# Fitting a Minibinder to a Bacterial 4-Vinyl Reductase Domain

A proline, a residue that helices seldom accommodate, sat within a helix at this binding site, among aromatic, aliphatic and charged neighbors. The target was a bacterial 4-vinyl reductase (4VR) domain-containing protein, and the binder was a helical design of 68 residues.

Target sequence: MISCTEFIPVYSELFIFLEQQGGKTAVIRFWEHLSDSFLTNLRDLVARKGLAGCYEYWSHTLSDEAADFKMSLDEDSHVFTIEMRRCPSKGRLLEEKSSKIYPDYCLHCDILYRRVLEPLGYEYHIDLSNSGDARCKLVVSEISIKSKAMYNQQE

Starting binder: MKEAVKQLKKIFDKYNYKQSIFLFYLVKFVLIEQVGPDEDLEEFMKEIESEFGEEDLEETKKYFDRFF

A model of the two together, with the target as the first chain:
């Protein structure tokens, strides 16, 4: 199957270049454009299936990589969780002896997925405190019906 | 922008053939739309694209579309 680990150093290198050209703002705009252009499958799955769409999306994408993770969907609490024990993306960069690692590399996972999920009415949180070890934890939860009505009214 | 293109060329030279094709797609689809039309960048991208075989471009595009 397809492994994208060969290309991860190029991805990180481009972030470094973008910050040099236009600061953190240029990097964030790049991540936002990536989210809009390439995460339509996540958007479509979650729009149709809710949190089960998250489970389906990440089951597919993480199973194709050498990832070490635990994933759960608690239907009673309406919470989806991924505990990433070894991220294939950040893990690849840490294994590269000569690679330049963009200091805030893992922040793109906050920007990319938040940009998809919040407009659909979900709260998105990612704990990057252990990202130096290629570990993270993301949590997606439903906003209450009252909060959803308030959010939609603001649009 | 001429200096930014010069730095991009240095980055392309740093990576192998397949990695360079992937970088080409990153620049083409995302960075160009972010920055907008630029004559120097467009000329550079045409020159870089001409260095790649059509079969290799197509194969790497499949990986690019699935990378995310």
């Amino acid at each position: 199957m397809i492994s994208c680990t060969e290309f991860i150093p190029v991805y990180s290198e481009l972030f470094i270049f973008l910050e040099q050209q236009g600061g953190k703002t240029a990097v964030i705009r790049f991540w936002e454009h990536l989210s809009d252009s390439f995460l339509t499958n996540l958007r479509d799955l979650v729009a149709r299936k809710g949190l089960a769409g998250c489970y389906e999306y990440w089951s597919h994408t993480l199973s194709d990589e050498a990832a070490d993770f635990k994933m759960s969907l608690d239907e009673d609490s309406h919470v989806f969780t991924i505990e990433m024990r070894r991220c294939p993306s950040k893990g690849r960069l840490l294994e590269e002896k000569s690679s330049k690692i963009y200091p805030d590399y893992c922040l793109h996972c906050d920007i990319l997925y938040r940009r998809v999920l919040e407009p659909l009415g979900y709260e998105y949180h990612i704990d990057l405190s252990n990202s130096g070890d290629a570990r993270c934890k993301l949590v997606v939860s439903e906003i209450s019906i009252k909060s959803k009505a308030m959010y939609n009214q603001q649009e | 922008m001429k200096e930014a293109v010069k730095q991009l060329k240095k980055i392309f030279d740093k990576y192998n053939y397949k990695q360079s094709i992937f970088l080409f797609y990153l620049v083409k689809f995302v960075l160009i739309e972010q920055v907008g039309p630029d004559e120097d960048l467009e000329e550079f991208m045409k020159e870089i694209e001409s260095e790649f075989g059509e079969e290799d471009l197509e194969e790497t595009k499949k990986y690019f579309d699935r990378f995310f």

All structures and effects came from computational prediction, and none was measured. Each variant was made from, and compared with, the best design so far, called the template.

## 1. Leucine 23 to arginine

Leu23, in the binder's second helix, rested against the target's Val10 and Leu14. For the arginine variant, predicted binding was far weaker than the template's. Arg23 found no stable contact, and the binder shifted on the target. A charged side chain was probably a poor match for this aliphatic patch.

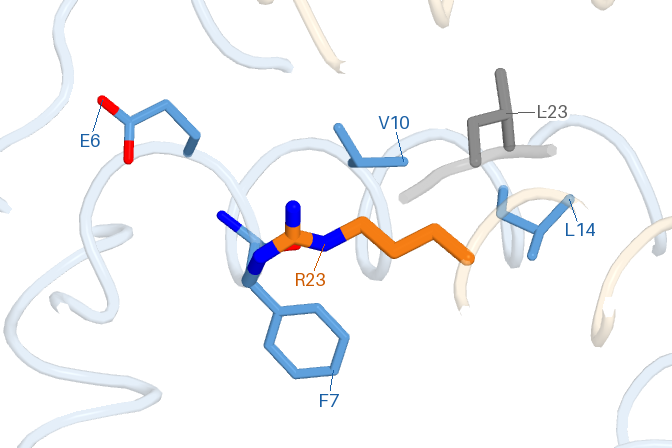
Leucine 23 to arginine near the target's Val10 and Leu14, with the old side chain gray, the new one orange and target residues blue. Only one of the repeated predictions is pictured each time, with dashes for its possible hydrogen bonds; some don't hold up in repeat predictions, and the text doesn't count them.

## 2. Phenylalanine 29 to lysine

Further along that helix, the binder's Phe29 lay against the target's Phe38. When lysine was introduced, predicted binding declined sharply. Lys29 still reached Phe38, but a flexible chain with a charged tip presumably covered the ring less well than another ring had.

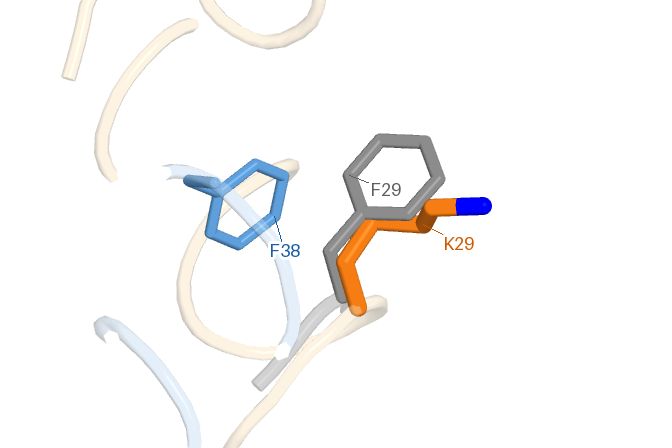
Phenylalanine 29 to lysine beside the target's Phe38.

## 3. Phenylalanine 44 to leucine

Phe44, in the binder's third helix, had no steady contact with the target. The model estimated that leucine boosted binding, and this variant became the template.

Leu44 made no steady contact either. Elsewhere, the binder's Ala4 now met the target's Gln21, Val30 met Phe38, and Leu31 met Phe30. The effect was probably indirect, with a smaller side chain letting the binder's helices settle differently.

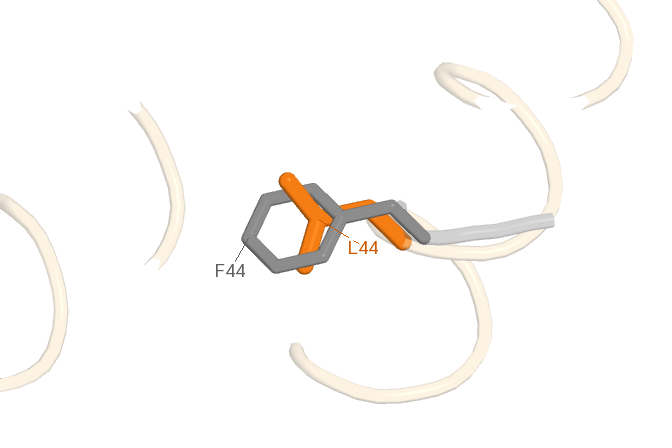
Phenylalanine 44 to leucine, with no target residue close enough to be drawn.

## 4. Phenylalanine 29 to lysine on the Leu44 template

The binder's Phe29, still against the target's Phe38, was again changed to lysine. Predicted affinity stood far below the template's. Lysine kept the contact, as before, which suggested that touching Phe38 mattered less than the kind of side chain doing so.

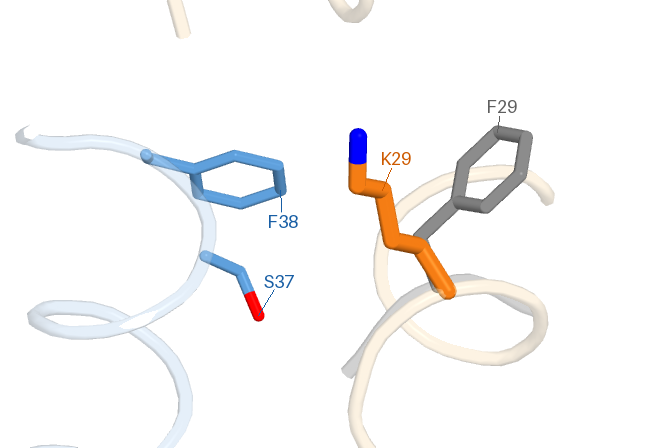
Phenylalanine 29 to lysine near the target's Ser37 and Phe38.

## 5. Glutamine 19 to isoleucine

Gln19, early in the binder's second helix, hydrogen-bonded to the backbone of the target's Glu6 and touched Val10. The isoleucine complex was predicted to hold together much less tightly. Ile19 lay against the target's Glu6, Phe7 and Val10 but could offer no side-chain hydrogen bond. The added nonpolar contact apparently did not replace what the amide had provided.

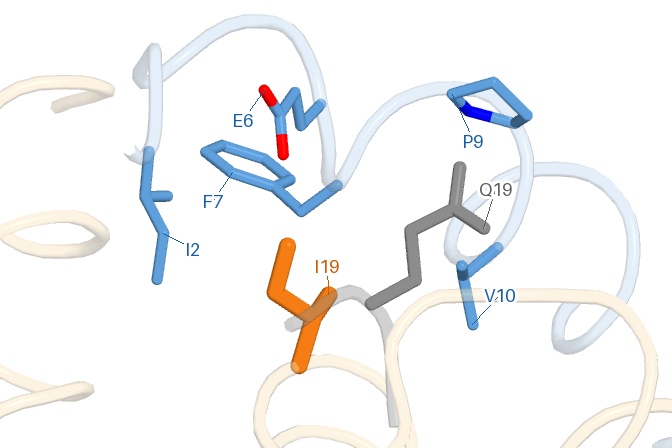
Glutamine 19 to isoleucine among the target's Glu6, Phe7 and Val10.

## 6. Leucine 31 to glycine

The binder's Leu31 sat against the target's Leu18 and Phe30. All told, the glycine variant was expected to bind more weakly. Gly31 only grazed the target's Phe30 and His33, and the binder's Gln34 lost its hydrogen bond to the backbone of target Ala26. Glycine removed hydrophobic surface and may also have loosened the helix.

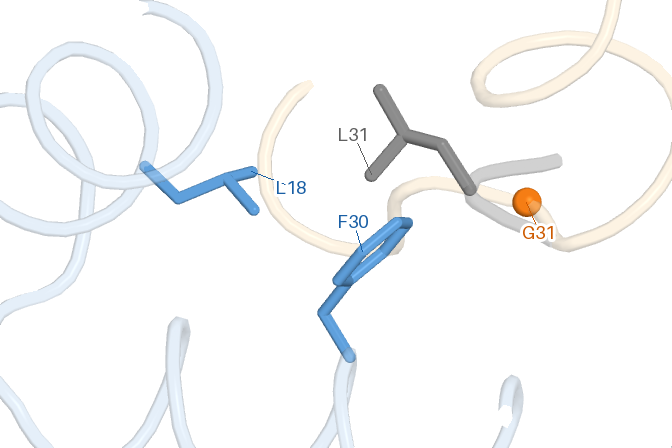
Leucine 31 to glycine beside the target's Leu18 and Phe30.

## 7. Phenylalanine 67 to histidine

Phe67, in the binder's fourth helix, contacted the target's Cys4, Ile8 and Tyr11. With histidine, computed binding was on par with the template's, and the change was not kept. His67 instead hydrogen-bonded to the target's Asp64 and formed a backbone-to-backbone bond with Met1. These polar contacts may have offset the lost packing.

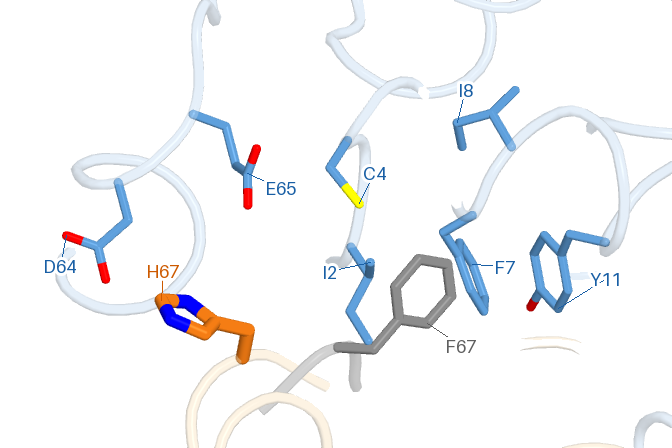
Phenylalanine 67 to histidine near the target's Cys4, Ile8, Tyr11 and Asp64.

## 8. Alanine 4 to isoleucine

Ala4, in the binder's first helix, touched the target's Gln21. When isoleucine took its place, predicted binding fell steeply. Ile4 reached the target's Phe17 as well as Gln21, but the binder's Leu23 lost target Leu14, and Val30 lost His33 and Leu34. A stiff, branched side chain may have levered the second helix out of position.

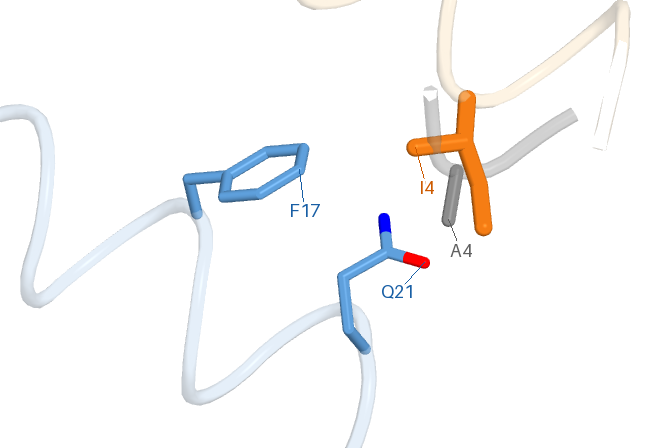
Alanine 4 to isoleucine beside the target's Phe17 and Gln21.

## 9. Alanine 4 to glutamine and arginine 66 to tyrosine

The binder's Ala4 touched the target's Gln21, while Arg66, in the fourth helix, only brushed Ile2 and Asp64. The model estimated that the pair left binding essentially unchanged, so the template stayed.

Gln4 hydrogen-bonded to the target's Gln21, and Tyr66 lightly touched Asn41. Position 4 thus seemed able to take a larger residue if it was flexible and polar, although the two changes could have masked each other.

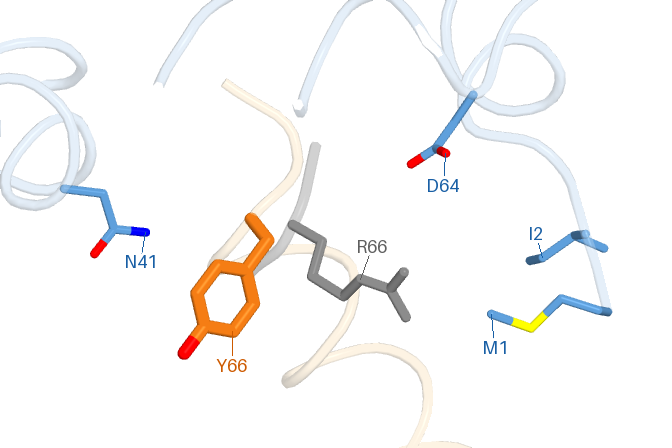
Arginine 66 to tyrosine near the target's Ile2, Asn41 and Asp64.

## 10. Isoleucine 11 to tyrosine

Ile11, in the binder's first helix, fitted against the target's Glu13 and Phe17. Modelled affinity with tyrosine lay well below the template's. Tyr11 of the binder kept only Phe17, and the binder's Tyr15 lost its packing against target Pro9 and Glu13. The large ring probably fitted poorly and displaced the nearby loop.

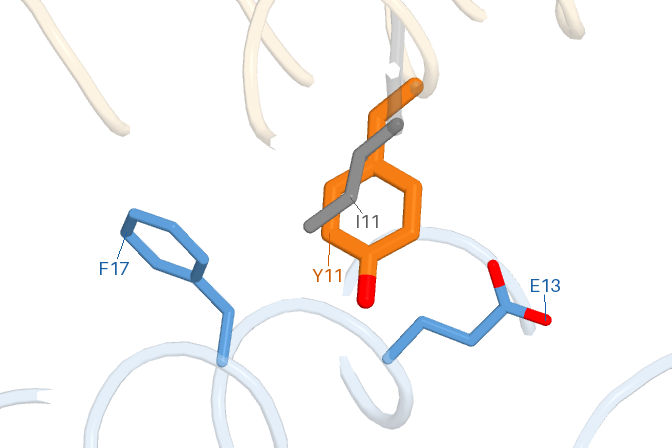
Isoleucine 11 to tyrosine beside the target's Glu13 and Phe17.

## 11. Glutamate 33 to lysine and tyrosine 63 to lysine

Glu33, in the binder's second helix, hydrogen-bonded to the target's Ser37. Tyr63, in the fourth, lay against the target's Ile2 and Phe7. The double variant was predicted to bind more tightly and became the template.

Lys33 kept the bond to Ser37 and leaned on the target's His33. Lys63 retained both nonpolar contacts and added a salt bridge to the target's Glu6. Lysine's hydrocarbon stem and charged tip plausibly suited these mixed surfaces, but neither change could be credited alone.

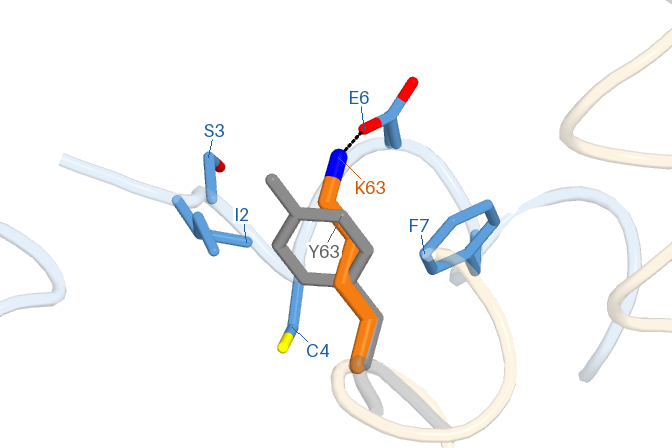
Tyrosine 63 to lysine near the target's Ile2, Glu6 and Phe7.

## 12. Lysine 18 to tyrosine

Lys18, near the start of the binder's second helix, scarcely reached the target's Phe7. All told, the tyrosine variant was predicted to bind no differently, and it was not kept. Tyr18 met the target's Ile2, while the salt bridge from binder Lys63 to target Glu6 disappeared. Either the gain and loss cancelled or neither mattered much.

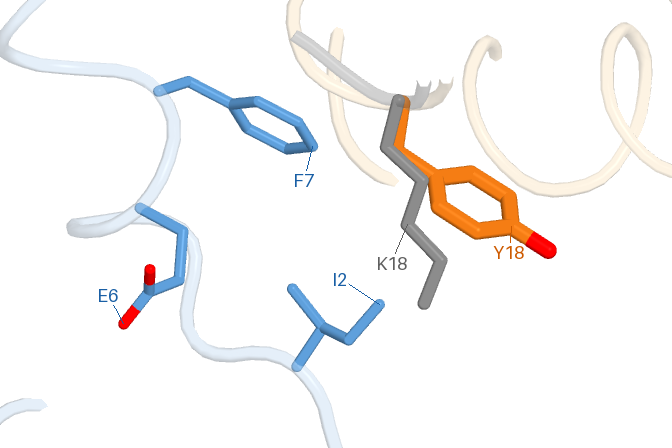
Lysine 18 to tyrosine near the target's Ile2, Glu6 and Phe7.

## 13. Aspartate 38 to serine and arginine 66 to tyrosine

Asp38, in a binder loop, had no steady target contact, and Arg66 skimmed the target's Ile2, Cys4, His60 and Asp64. This variant's predicted binding was weaker than the template's.

Ser38 also lacked steady contact, and Tyr66 grazed the target's Asn41 and His60. The binder's Lys63 lost target Glu6 and Phe7, and Leu26 lost Tyr11. The contacts did not reveal which change was responsible.

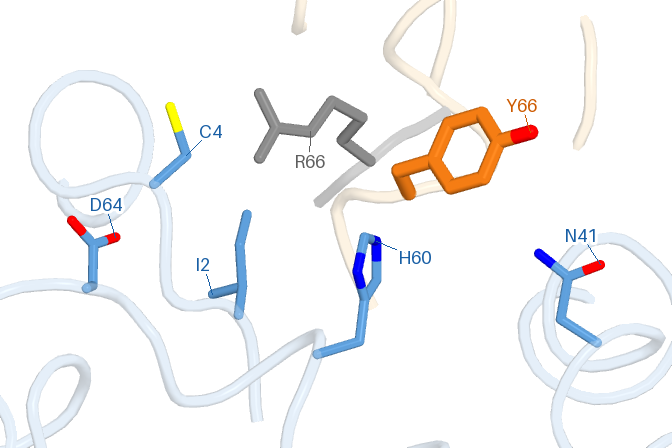
Arginine 66 to tyrosine among the target's Ile2, Asn41, His60 and Asp64.

## 14. Phenylalanine 29 to lysine and aspartate 65 to lysine

The binder's Phe29 rested on the target's Phe38, which Asp65, in the fourth helix, only just reached. When both lysines were introduced, predicted binding declined. Lys29 stayed against Phe38, and Lys65 had no stable partner. The result agreed with the earlier Lys29 variants, though the drop was milder and the part played by Lys65 was unclear.

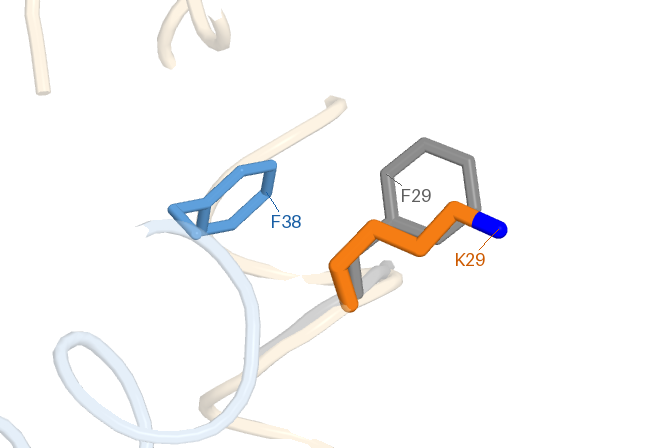
Phenylalanine 29 to lysine next to the target's Phe38.

## 15. Phenylalanine 67 to valine

The binder's Phe67 again began against the target's Cys4, Ile8 and Tyr11. The model estimated that valine made little difference to binding, and phenylalanine was retained. Val67 touched the target's Ile2 and Cys4 and formed a backbone-to-backbone hydrogen bond with Ser3. As with histidine, this end of the binder seemed able to find alternative contacts.

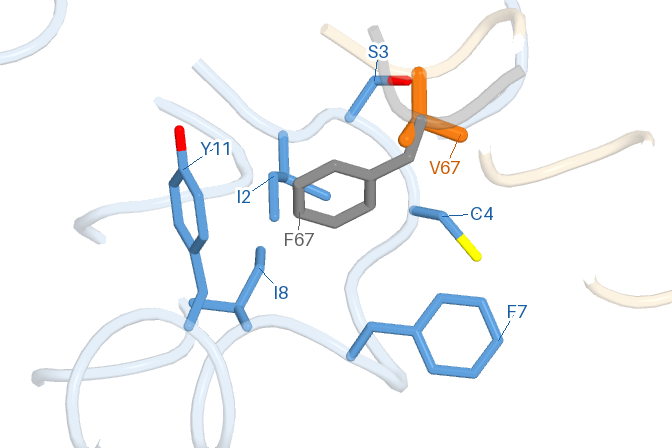
Phenylalanine 67 to valine near the target's Ile2, Ser3, Cys4, Ile8 and Tyr11.

## 16. Glutamine 19 to tyrosine

The binder's Gln19 still bonded to the backbone of target Glu6 and touched Val10. Predicted affinity after the change to tyrosine stood far below the template's. Tyr19 lay against the target's Ile2 and Phe7 instead. The binder's Leu26 lost target Tyr11 and Leu14, and Phe29 lost Phe38. Like isoleucine, tyrosine apparently could not reproduce the amide's fit.

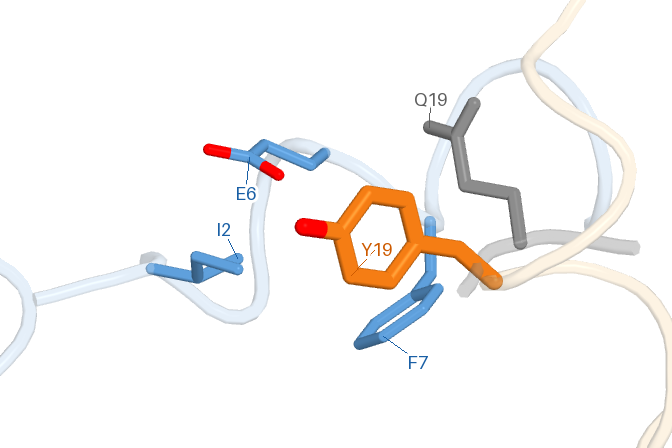
Glutamine 19 to tyrosine near the target's Ile2, Glu6 and Phe7, with the old binder laid onto the new pose.

## 17. Isoleucine 11 to proline and phenylalanine 68 to leucine

The binder's Ile11 contacted the target's Glu13 and Phe17. Its terminal Phe68 nestled among the target's Tyr11, Leu34 and Phe38, with a backbone hydrogen bond to Tyr57. The resulting complex was modelled as far less tight than the template's.

Leu68 preserved all of those contacts, whereas Pro11 held none steadily. Proline disrupts helices and was the likelier cause, although neither change was tested alone.

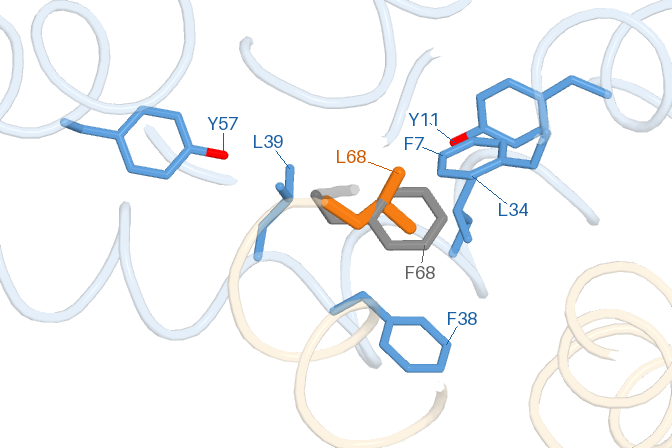
Phenylalanine 68 to leucine among the target's Tyr11, Leu34, Phe38 and Tyr57.

## 18. Phenylalanine 22 to tyrosine

Phe22, in the binder's second helix, lay against the target's Phe7. Overall, the tyrosine variant was expected to bind more weakly. Tyr22 kept Phe7 and reached the target's Glu6, but the binder's Gln19 and Lys63 both lost their polar bonds to that glutamate. The added hydroxyl may have crowded this corner.

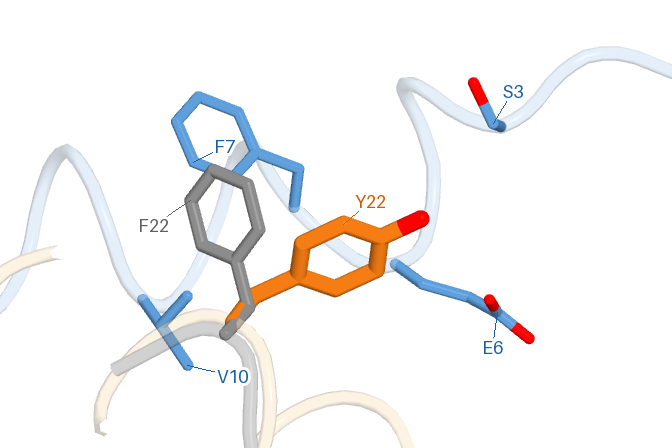
Phenylalanine 22 to tyrosine beside the target's Glu6 and Phe7.

## 19. Leucine 23 to tyrosine and phenylalanine 29 to leucine

The binder's Leu23 covered the target's Val10 and Leu14, and Phe29 met Phe38. Predicted binding for this pair was far weaker than the template's. The model could not place the binder reliably, so no new contacts could be read. Too much bulk at position 23, the lost ring at 29, or both may have been responsible.

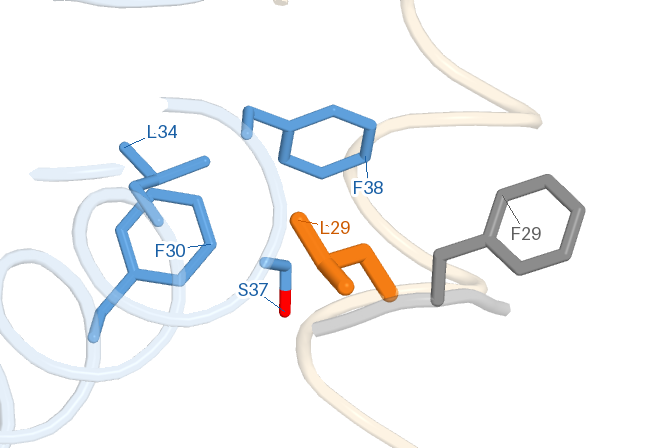
Phenylalanine 29 to leucine near the target's Phe30, Leu34, Ser37 and Phe38.

## What the predictions favored

The best design was variant 11, carrying phenylalanine 44 to leucine, glutamate 33 to lysine and tyrosine 63 to lysine. It was predicted to bind far better than the starting design, with a confidently modelled interface.

Final binder: MKEAVKQLKKIFDKYNYKQSIFLFYLVKFVLIKQVGPDEDLEELMKEIESEFGEEDLEETKKKFDRFF

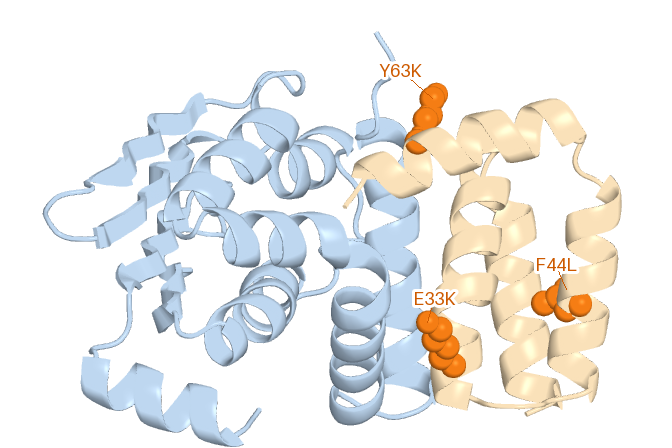
The final complex, with the target pale blue, the binder pale orange and the side chains that differ from the start as orange spheres.

The predictions favored a hydrophobic face on the binder's second helix: Phe22 against target Phe7, Leu23 against Val10 and Leu14, Phe29 against Phe38, and Leu31 against Phe30. The binder's Ile11 supplied a compact contact with target Glu13 and Phe17. Binder Leu26, Val30 and Phe68 extended the nonpolar surface, but none was varied alone.

Among polar residues, the predictions favored binder Gln19 at the backbone of target Glu6, and lysines 33 and 63, as a pair, near target Ser37 and Glu6. Away from the interface, leucine was preferred to phenylalanine at binder position 44, while position 18 tolerated tyrosine and position 67 tolerated histidine or valine.

On the binder, the predictions argued against positive charge at 23 or 29, isoleucine at 4, tyrosine at 11 or 22, isoleucine or tyrosine at 19, glycine at 31 and probably proline at 11. They favored side chains that fitted the target's hydrophobic helical surface closely, with charge kept near polar partners.